Side-chain changes in an antibody Fv designed against a Pseudomonadaceae DUF3509 domain-containing protein

The target sequence, possibly one domain of the DUF3509 protein: MTLTPDDIARLFELYLPDHACGVTRQEDGAFTLQFTHRSRHDVLTVPGLAASQLASAGLIKRLSLGLAEEFAAAARSHLAFRLA

The starting Fv: VH: QVQLVQSGAEVKKPGASVKVSCKASGYTFTDYSMHWVRQAPGQGLEWIGYINNKLNLIYYNQKFKNRVTMTRDTSTSTAYMELSRLRSEDTAVYYCARSDLGLSRGSDGLDIWGQGTTLTVSS VL: DIQMTQSPSSLSASVGDRVTITCKASQSLSYSGKNFLNWYQQKPGKAPKLLIYAASTLQSGVPSRFSGSGSGTDFTLTISPVQAEDFATYYCQQSYDDQSTFGAGTKLELK

Backbone model:
């Protein structure tokens, strides 16, 4: 069972539907993820992910949970800053 | 009404194959994965594998990897499980069950189950 | 594979009792504050029914006398008070790994 970069991107988009996901392979064999918010267009780039960290749907689901928390925390901090 | 309806009971001889169908209705089939779980008489639940209905990604229990094939047809909202080289130990009730693919509900639970398909493998 | 150890294998109770069933995983089922542990009820001749997901979240339509607790490796299903319709077999299941596994089951019998 081997996920292609397209499989990986589609899984991230399944779990994080507000973001488009680009997956590119680095020269050292690691992966770079790029998340673009579909309406705000802000970009988050996650470089240097080993292939083993992206090897299964379960790993990607859990990583997506962590990313969703980071996205939510950043949004809350931005809102709190604006209200201050 | 959300439901999973499975094909009928099967009687097979050792060495044969069986293909069980699971037709989904009442929900968006590609928003879910389909799991297959079996239960031998008097025994507990044994997970066989799942298929991501949207992306056609499949995970098998290693115990069955060389004998089981899972497929789905999104146009008919139907999942299939084929088990080959049958043995008497494969006698069991086979269930399909769905789980949500999204993070929004937070549920990986198997919230809807088919009625089960009884397979008897005997000489 | 993540092994799921369920105890006890069977127990007897009377209507009105408080019953506790435990499930232990061979590794943590927690990630980012979520516990990937589900509980099911099964009556003879019927498909299993989801009771609790994410360790402690009650499935829609399930009575509040069922509750789940625990995190990491140790999880508990509590039934209080036990009703006549609760005599059944209960299974835990980890959904943390792509290779999902069930506990061996706990049969709750009328004393």
């Amino acid at each position: 069972m081997t996920l292609t970069p397209d499989d990986i991107a589609r899984l991230f988009e399944l779990y994080l539907p507000d973001h488009a996901c680009g997956v590119t392979r680095q020269e050292d064999g690691a992966f770079t993820l790029q998340f673009t918010h579909r309406s705000r267009h802000d970009v988050l780039t996650v470089p240097g992910l080993a292939a083993s960290q992206l090897a299964s749907a379960g790993l990607i689901k859990r990583l997506s949970l962590g990313l969703a928390e980071e996205f939510a925390a950043a949004a809350r901090s931005h809102l709190a800053f604006r209200l201050a | 009404q959300v439901q999973l309806v499975q094909s009928g009971a099967e009687v097979k001889k050792p060495g044969a194959s069986v293909k069980v169908s699971c037709k989904a209705s009442g929900y968006t089939f590609t928003d879910y994965s389909m799991h297959w779980v079996r239960q031998a008489p008097g025994q507990g639940l044994e997970w066989i594998g799942y298929i991501n209905n949207k992306l056609n990604l499949i995970y098998y229990n290693q115990k069955f990897k060389n004998r089981v094939t899972m497929t789905r047809d999104t146009s008919t909202s139907t999942a299939y499980m084929e088990l080959s080289r049958l043995r008497s130990e494969d006698t069991a009730v086979y269930y399909c069950a769905r789980s949500d693919l999204g993070l929004s509900r937070g549920s990986d639970g198997l919230d809807i189950w088919g009625q089960g398909t009884t397979l008897t493998v005997s000489s | 594979d993540i092994q799921m150890t369920q105890s006890p294998s069977s127990l007897s109770a009377s209507v009105g009792d408080r019953v506790t069933i435990t499930c232990k995983a061979s590794q943590s089922l927690s990630y980012s504050g979520k516990n990937f542990l589900n509980w099911y009820q099964q009556k003879p001749g019927k498909a299993p029914k989801l009771l609790i997901y994410a360790a402690s979240t009650l499935q829609s339509g399930v009575p509040s006398r069922f509750s789940g607790s625990g995190s990491g490796t140790d999880f508990t299903l509590t039934i209080s008070p036990v009703q006549a319709e609760d005599f059944a077999t209960y299974y835990c299941q980890q959904s943390y790994d792509d290779q999902s596994t069930f506990g061996a089951g706990t049969k709750l019998e009328l004393k």

Binder residues are marked VH or VL, and numbering is sequential along each chain. All structures and binding effects described here were predicted, not measured.

The site was mostly helical. VH L55, L57 and L101 covered a nonpolar patch formed by target L3, L11 and L14, while VH L103 lay among target Y15, K61, S64 and L65. VL Y31, F36 and Y96 gathered around target R62. VH Y59 and VL D98 hydrogen-bonded to the target stretch from S56 to G58, and VH D108 formed a salt bridge with target K61.

Step 1 introduced VL S32I and VL D98L, and computed binding went down sharply from the start. VL S32 in CDR-L1 had only grazed target L65, G66 and E69, whereas VL D98 in CDR-L3 had hydrogen-bonded to target S56 and the G58 backbone. A leucine side chain cannot make those bonds, which is a plausible cause. However, the variant could not be placed reliably on the target, and either change may have contributed. Both were dropped.

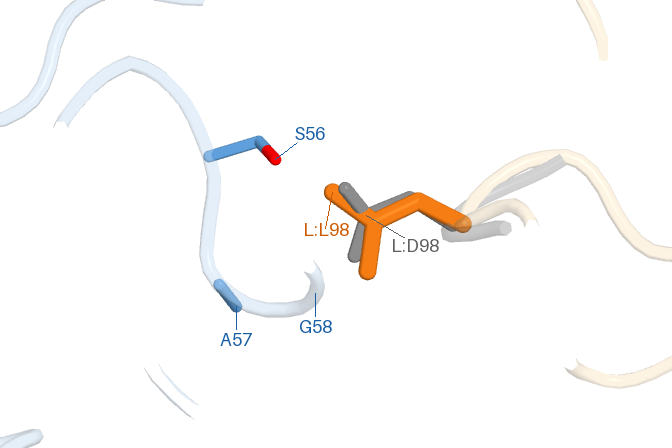
VL D98L overlaid on the earlier pose near target S56, A57 and G58, with the old side chain gray, the new one orange and target residues blue. Throughout, dashed lines are the polar contacts of just the one model drawn; a bond that most other predictions lack is treated as absent in the text.

Step 2 paired VH K54D with VH Y59F in CDR-H2, and the calculation strongly disfavored the pair. VH K54 had brushed target L14, while VH Y59 had rested against target S56 and A57 and hydrogen-bonded to the A57 backbone. One change reversed a charge and the other removed a hydroxyl. With no dependable model of the complex, their effects could not be separated, and the start remained the running best.

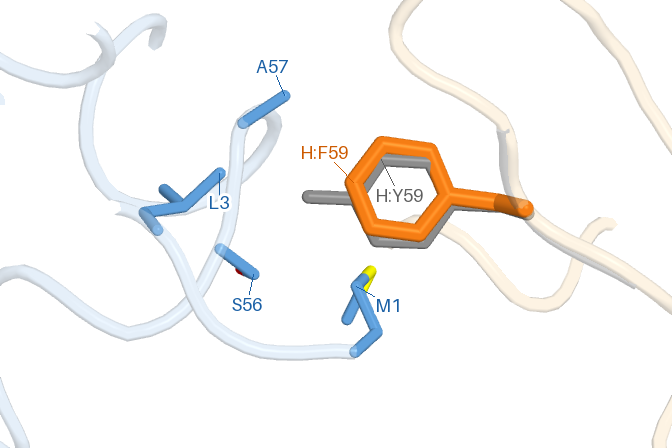
VH Y59F overlaid on the earlier pose, with target M1, L3, S56 and A57.

Step 3 made the single change VH L57I, which was predicted to be beneficial. The leucine in CDR-H2 had lain against target L3 and L11, and isoleucine kept both while also reaching target M1. Moving the branch closer to the backbone probably gave an equally hydrophobic side chain a better fit to this patch. This became the running best.

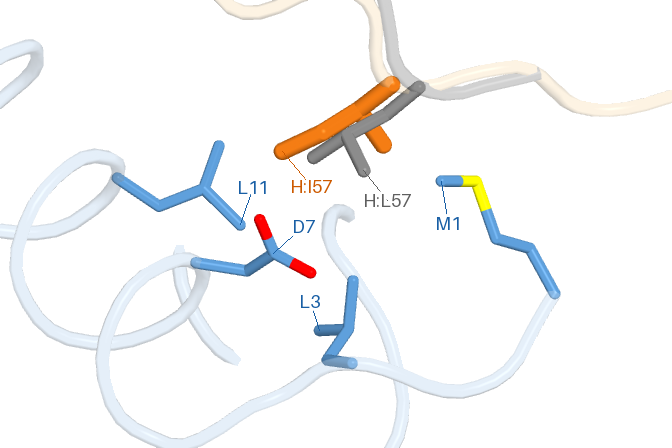
VH L57I beside target M1, L3, D7 and L11.

Step 4 combined VH N52G and VL S32N, which were expected to reduce affinity greatly. Both original residues made only glancing contacts, VH N52 in CDR-H2 with target L11 and L14, and VL S32 with target L65 and G66. Those contacts hardly explain the loss, and the variant's placement was uncertain. Glycine may have loosened its loop, but it was not tested alone. Neither change was kept.

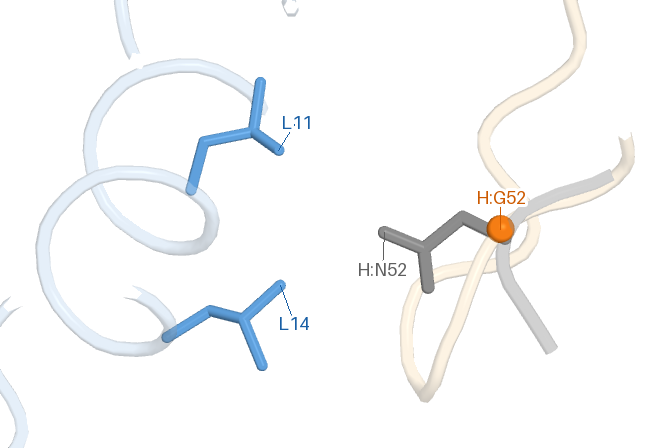
VH N52G overlaid on the earlier pose, with target L11 and L14.

Step 5 tried VH D31N, and computed binding stayed about level. Neither side chain at this CDR-H1 position made lasting contact with the target, so removing the charge apparently mattered little. The step 3 design stayed in place.

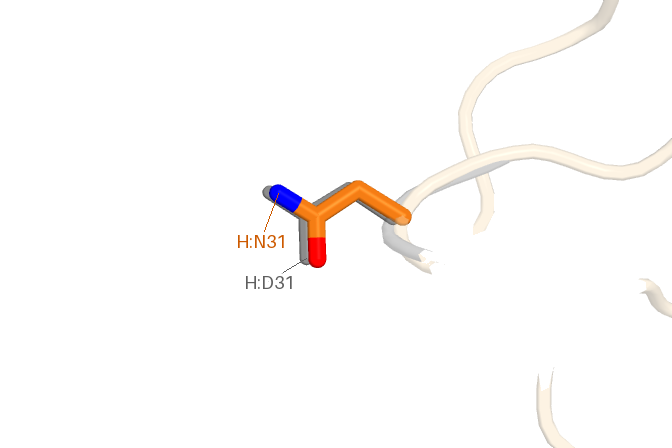
VH D31N, with no target residue close enough to be drawn.

Step 6 brought in VH I57K and VH L101M, together predicted to be highly deleterious. VH I57 had covered target M1, L3 and L11, and VH L101 in CDR-H3 had leaned on target L14. No trustworthy bound arrangement emerged for the variant. A lysine charge would probably be costly against that nonpolar patch, though the more flexible methionine may also have hurt. Both were discarded.

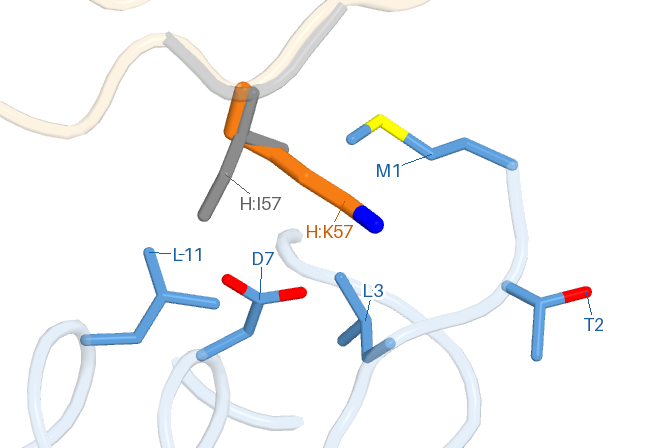
VH I57K overlaid on the earlier pose, with target M1, T2, L3, D7 and L11.

With VH S33V and VH L103I in step 7, computed binding went down. VH position 33 in CDR-H1 had no persistent target contact before or after, and VH I103 in CDR-H3 met the same target residues as the leucine, namely Y15, K61, S64 and L65. The contacts therefore left the decline unexplained. Both new residues are beta-branched and might have altered local loop shape. The pair was not kept.

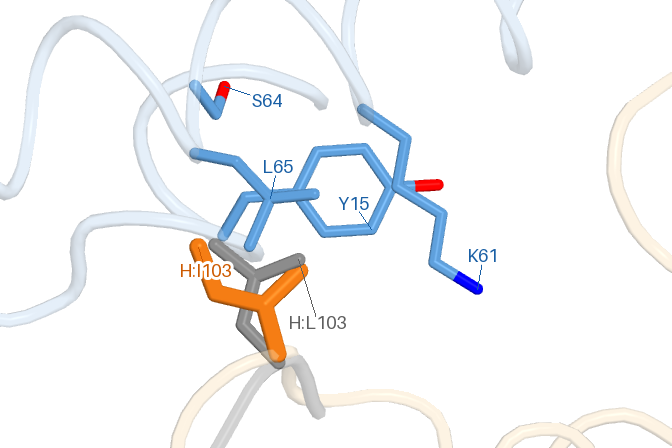
VH L103I among target Y15, K61, S64 and L65.

Step 8 tested VH I57Y with VH D108Q and was heavily disfavored by the calculation. Tyrosine put a bulky ring where isoleucine had fitted against target M1, L3 and L11, and glutamine removed the CDR-H3 charge that had paired with target K61. Crowding at the nonpolar patch is one reasonable guess, but there was no reliable pose to check it against. The running best was still the step 3 design.

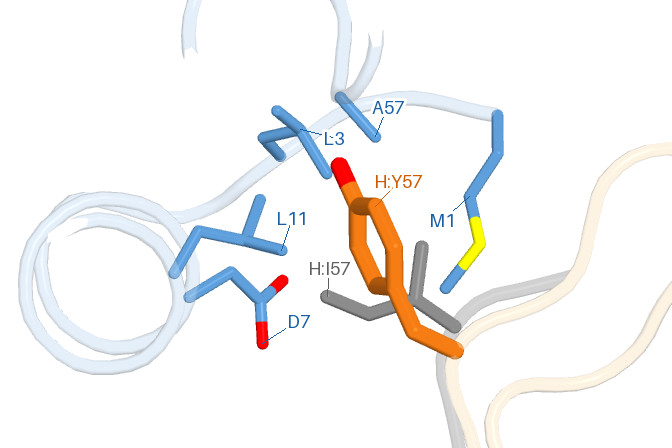
VH I57Y overlaid on the earlier pose, with target M1, L3, D7, L11 and A57.

Step 9 combined VH N52I and VL S32R, which were expected to enhance affinity. VH I52 kept the asparagine's light contact with target L11 and L14 and also brushed target Y15 and A57, largely nonpolar surroundings that should suit it. Where VL S32 had skimmed target L65 and G66, arginine settled against target G66 and E69 and formed a salt bridge with the glutamate. Elsewhere, VL D98 lost its packing against target A57. Either change could have supplied the gain, and both entered the running best.

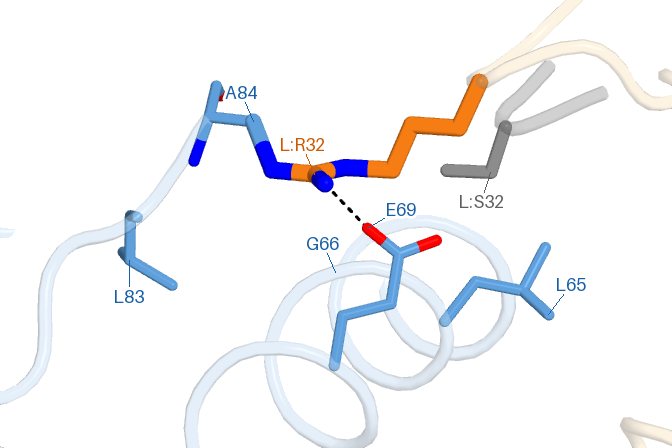
VL S32R with target L65, G66, E69, L83 and A84.

Step 10 made VH I57L and VH D108L, a pair predicted to be neutral. Leucine at VH 57 reached target M1, L3 and L11 just as isoleucine had. VH L108 gave up the salt bridge to target K61 and found no stable contact, while a backbone hydrogen bond appeared between VH L103 and target Y15. The salt bridge thus seemed dispensable here, although the new bond may have offset its loss. The step 9 design was retained.

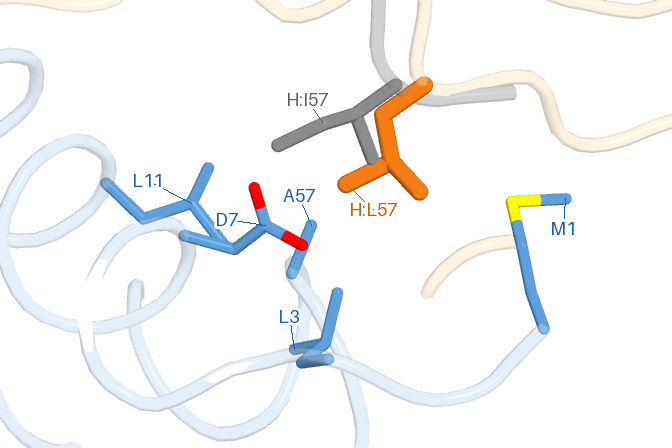
VH I57L beside target M1, L3, D7, L11 and A57.

Step 11 joined VH S104R to VL R32S and left computed binding about the same. Serine at VL 32 lost the salt bridge with target E69 and lay against target L65 instead. In CDR-H3, where VH S104 had lacked a regular partner, arginine paired with target D18, and the backbone bond between VH L103 and target Y15 appeared again. One salt bridge may have substituted for another. Neither change was carried forward.

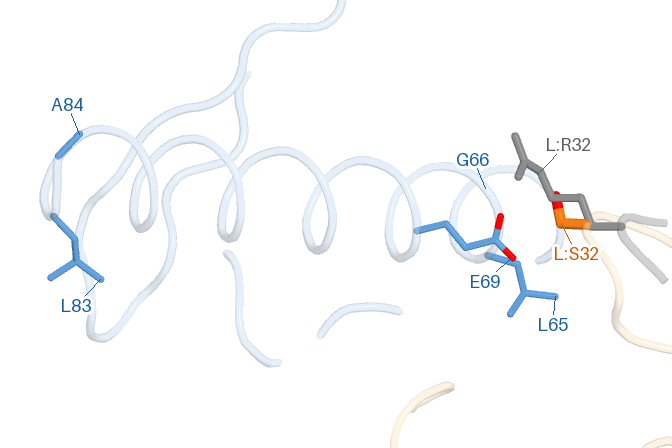
VL R32S with target L65, G66, E69, L83 and A84.

Step 12 made only VL D98T, and computed binding went down steeply. Threonine kept the hydrogen bond to target S56 but lost the one to the target G58 backbone. Backbone NH groups near the start of a helix are good partners for a carboxylate, so the shorter, neutral threonine probably could not fill the aspartate's role. VL D98 stayed.

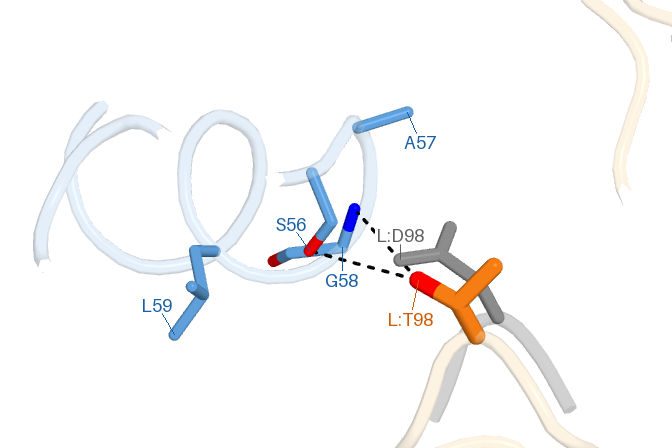
VL D98T next to target S56, A57, G58 and L59.

Step 13 tried VH Y59F alone, and it was predicted to be strongly deleterious. Phenylalanine still touched target A57 but lost the bond to its backbone and the contact with target S56. The effects spread, as VH I57 lost target M1, VL K34 lost target L65, and VL D98 lost its bond to target S56. This suggests that the hydroxyl helped seat the whole Fv, and its removal could have been enough to explain step 2. The tyrosine was kept.

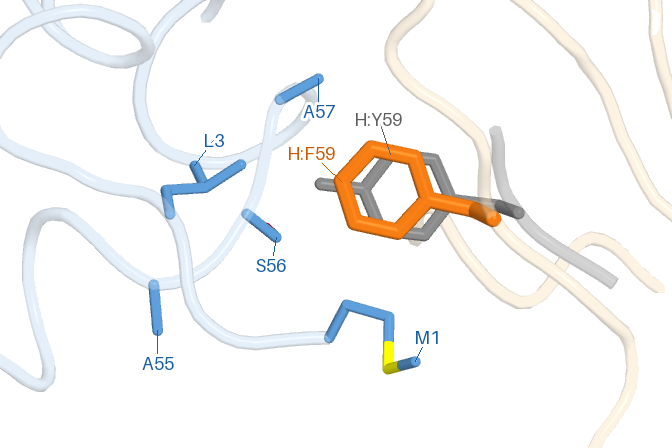
VH Y59F near target M1, L3, A55, S56 and A57.

Step 14 paired VH L103I with VL R32S, which the calculation neither favored nor disfavored. VH I103 held the leucine's contacts and added target L16 and a backbone bond to target Y15. VL S32 gave up the salt bridge and only grazed target G66 and E69. The effects may have cancelled, or both may have been small. Isoleucine was evidently tolerable at VH 103 here, which cautions against blaming it alone for step 7. The running best did not change.

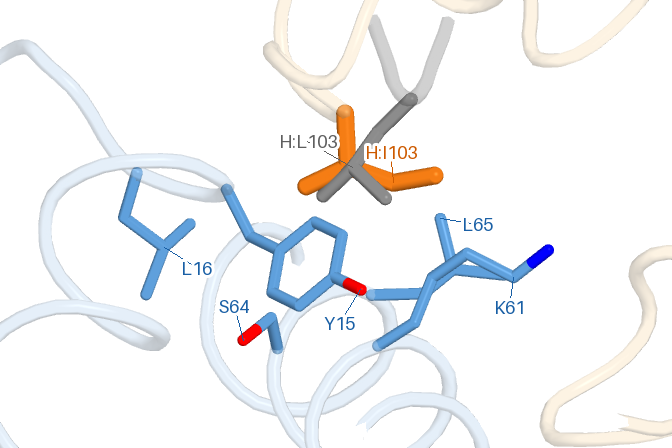
VH L103I among target Y15, L16, K61, S64 and L65.

Step 15 introduced VH Y59L and VH D108E, expected together to reduce affinity. Glutamate preserved the salt bridge with target K61 and also packed against it, but leucine kept none of the tyrosine's hold on target S56 and A57. VH I57 lost target M1, and VL D98 lost its bond to the target G58 backbone while gaining packing against target S56. The resemblance to step 13 makes VH Y59L the likelier cause. Both changes were dropped.

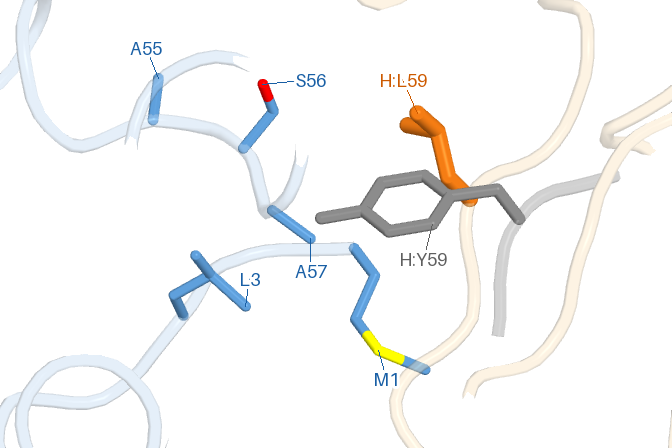
VH Y59L near target M1, L3, A55, S56 and A57.

Step 16 combined VH D31N with VL K34Y, and computed binding went up. VH N31, like the aspartate, had no lasting target contact. In CDR-L1, tyrosine took over the lysine's contact with target L65, and an aromatic ring plausibly covers a leucine better than a flexible, charged chain does. Since VH D31N alone had been neutral in step 5, albeit in an earlier design, VL K34Y probably supplied the gain. The backbone bond between VH L103 and target Y15 also appeared, but it had accompanied neutral steps too. Both changes were kept.

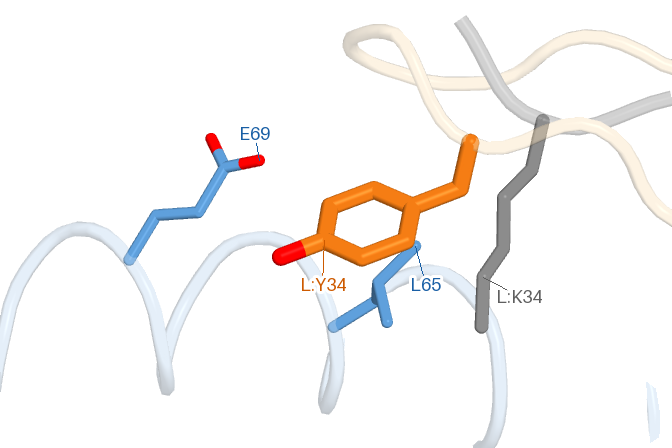
VL K34Y beside target L65 and E69.

The step 16 design was the best overall, and the calculation strongly favored it over the start. It carried VH D31N, N52I and L57I together with VL S32R and K34Y, and its interface was modelled with confidence.

Its sequence: VH: QVQLVQSGAEVKKPGASVKVSCKASGYTFTNYSMHWVRQAPGQGLEWIGYIINKLNIIYYNQKFKNRVTMTRDTSTSTAYMELSRLRSEDTAVYYCARSDLGLSRGSDGLDIWGQGTTLTVSS VL: DIQMTQSPSSLSASVGDRVTITCKASQSLSYRGYNFLNWYQQKPGKAPKLLIYAASTLQSGVPSRFSGSGSGTDFTLTISPVQAEDFATYYCQQSYDDQSTFGAGTKLELK

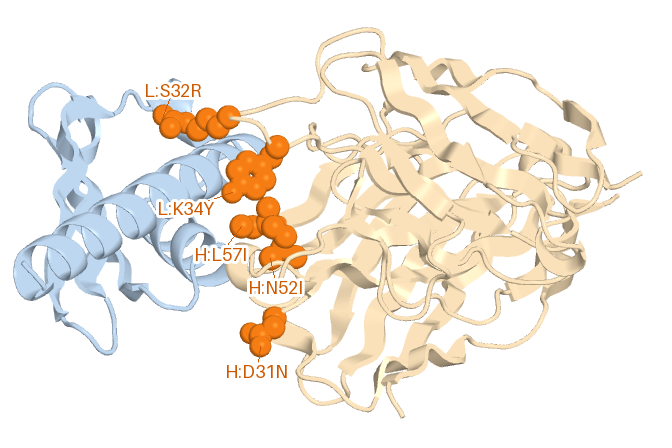
The whole final complex, with the target pale blue, the binder pale orange and the side chains that differ from the start as orange spheres.

Against this target, the predictions most clearly favored tyrosine at VH 59 and aspartate at VL 98, which bonded to the target backbone at A57 and G58. Even phenylalanine at the first or threonine at the second carried a large computed penalty. Over the target patch of M1, L3, L11, L14 and Y15, the favored design used aliphatic side chains, with isoleucine at VH 52 and 57 and leucine at VH 55, 101 and 103. Of these, only VH I57 was supported by a change made alone. Around target R62 and L65 it used the aromatic rings of VL Y31, Y34, F36 and Y96, though only VL 34 was varied.

The salt bridges from VL R32 to target E69 and from VH D108 to target K61 looked more negotiable, since each was lost without a net predicted cost when other contacts formed. Lysine or tyrosine at VH 57 and glycine at VH 52 appeared only in strongly disfavored pairs, so they are suspect without being individually shown to harm. Above all, the predictions favored refining the nonpolar fit while avoiding any change that disturbed the hydrogen bonds to target S56 through G58.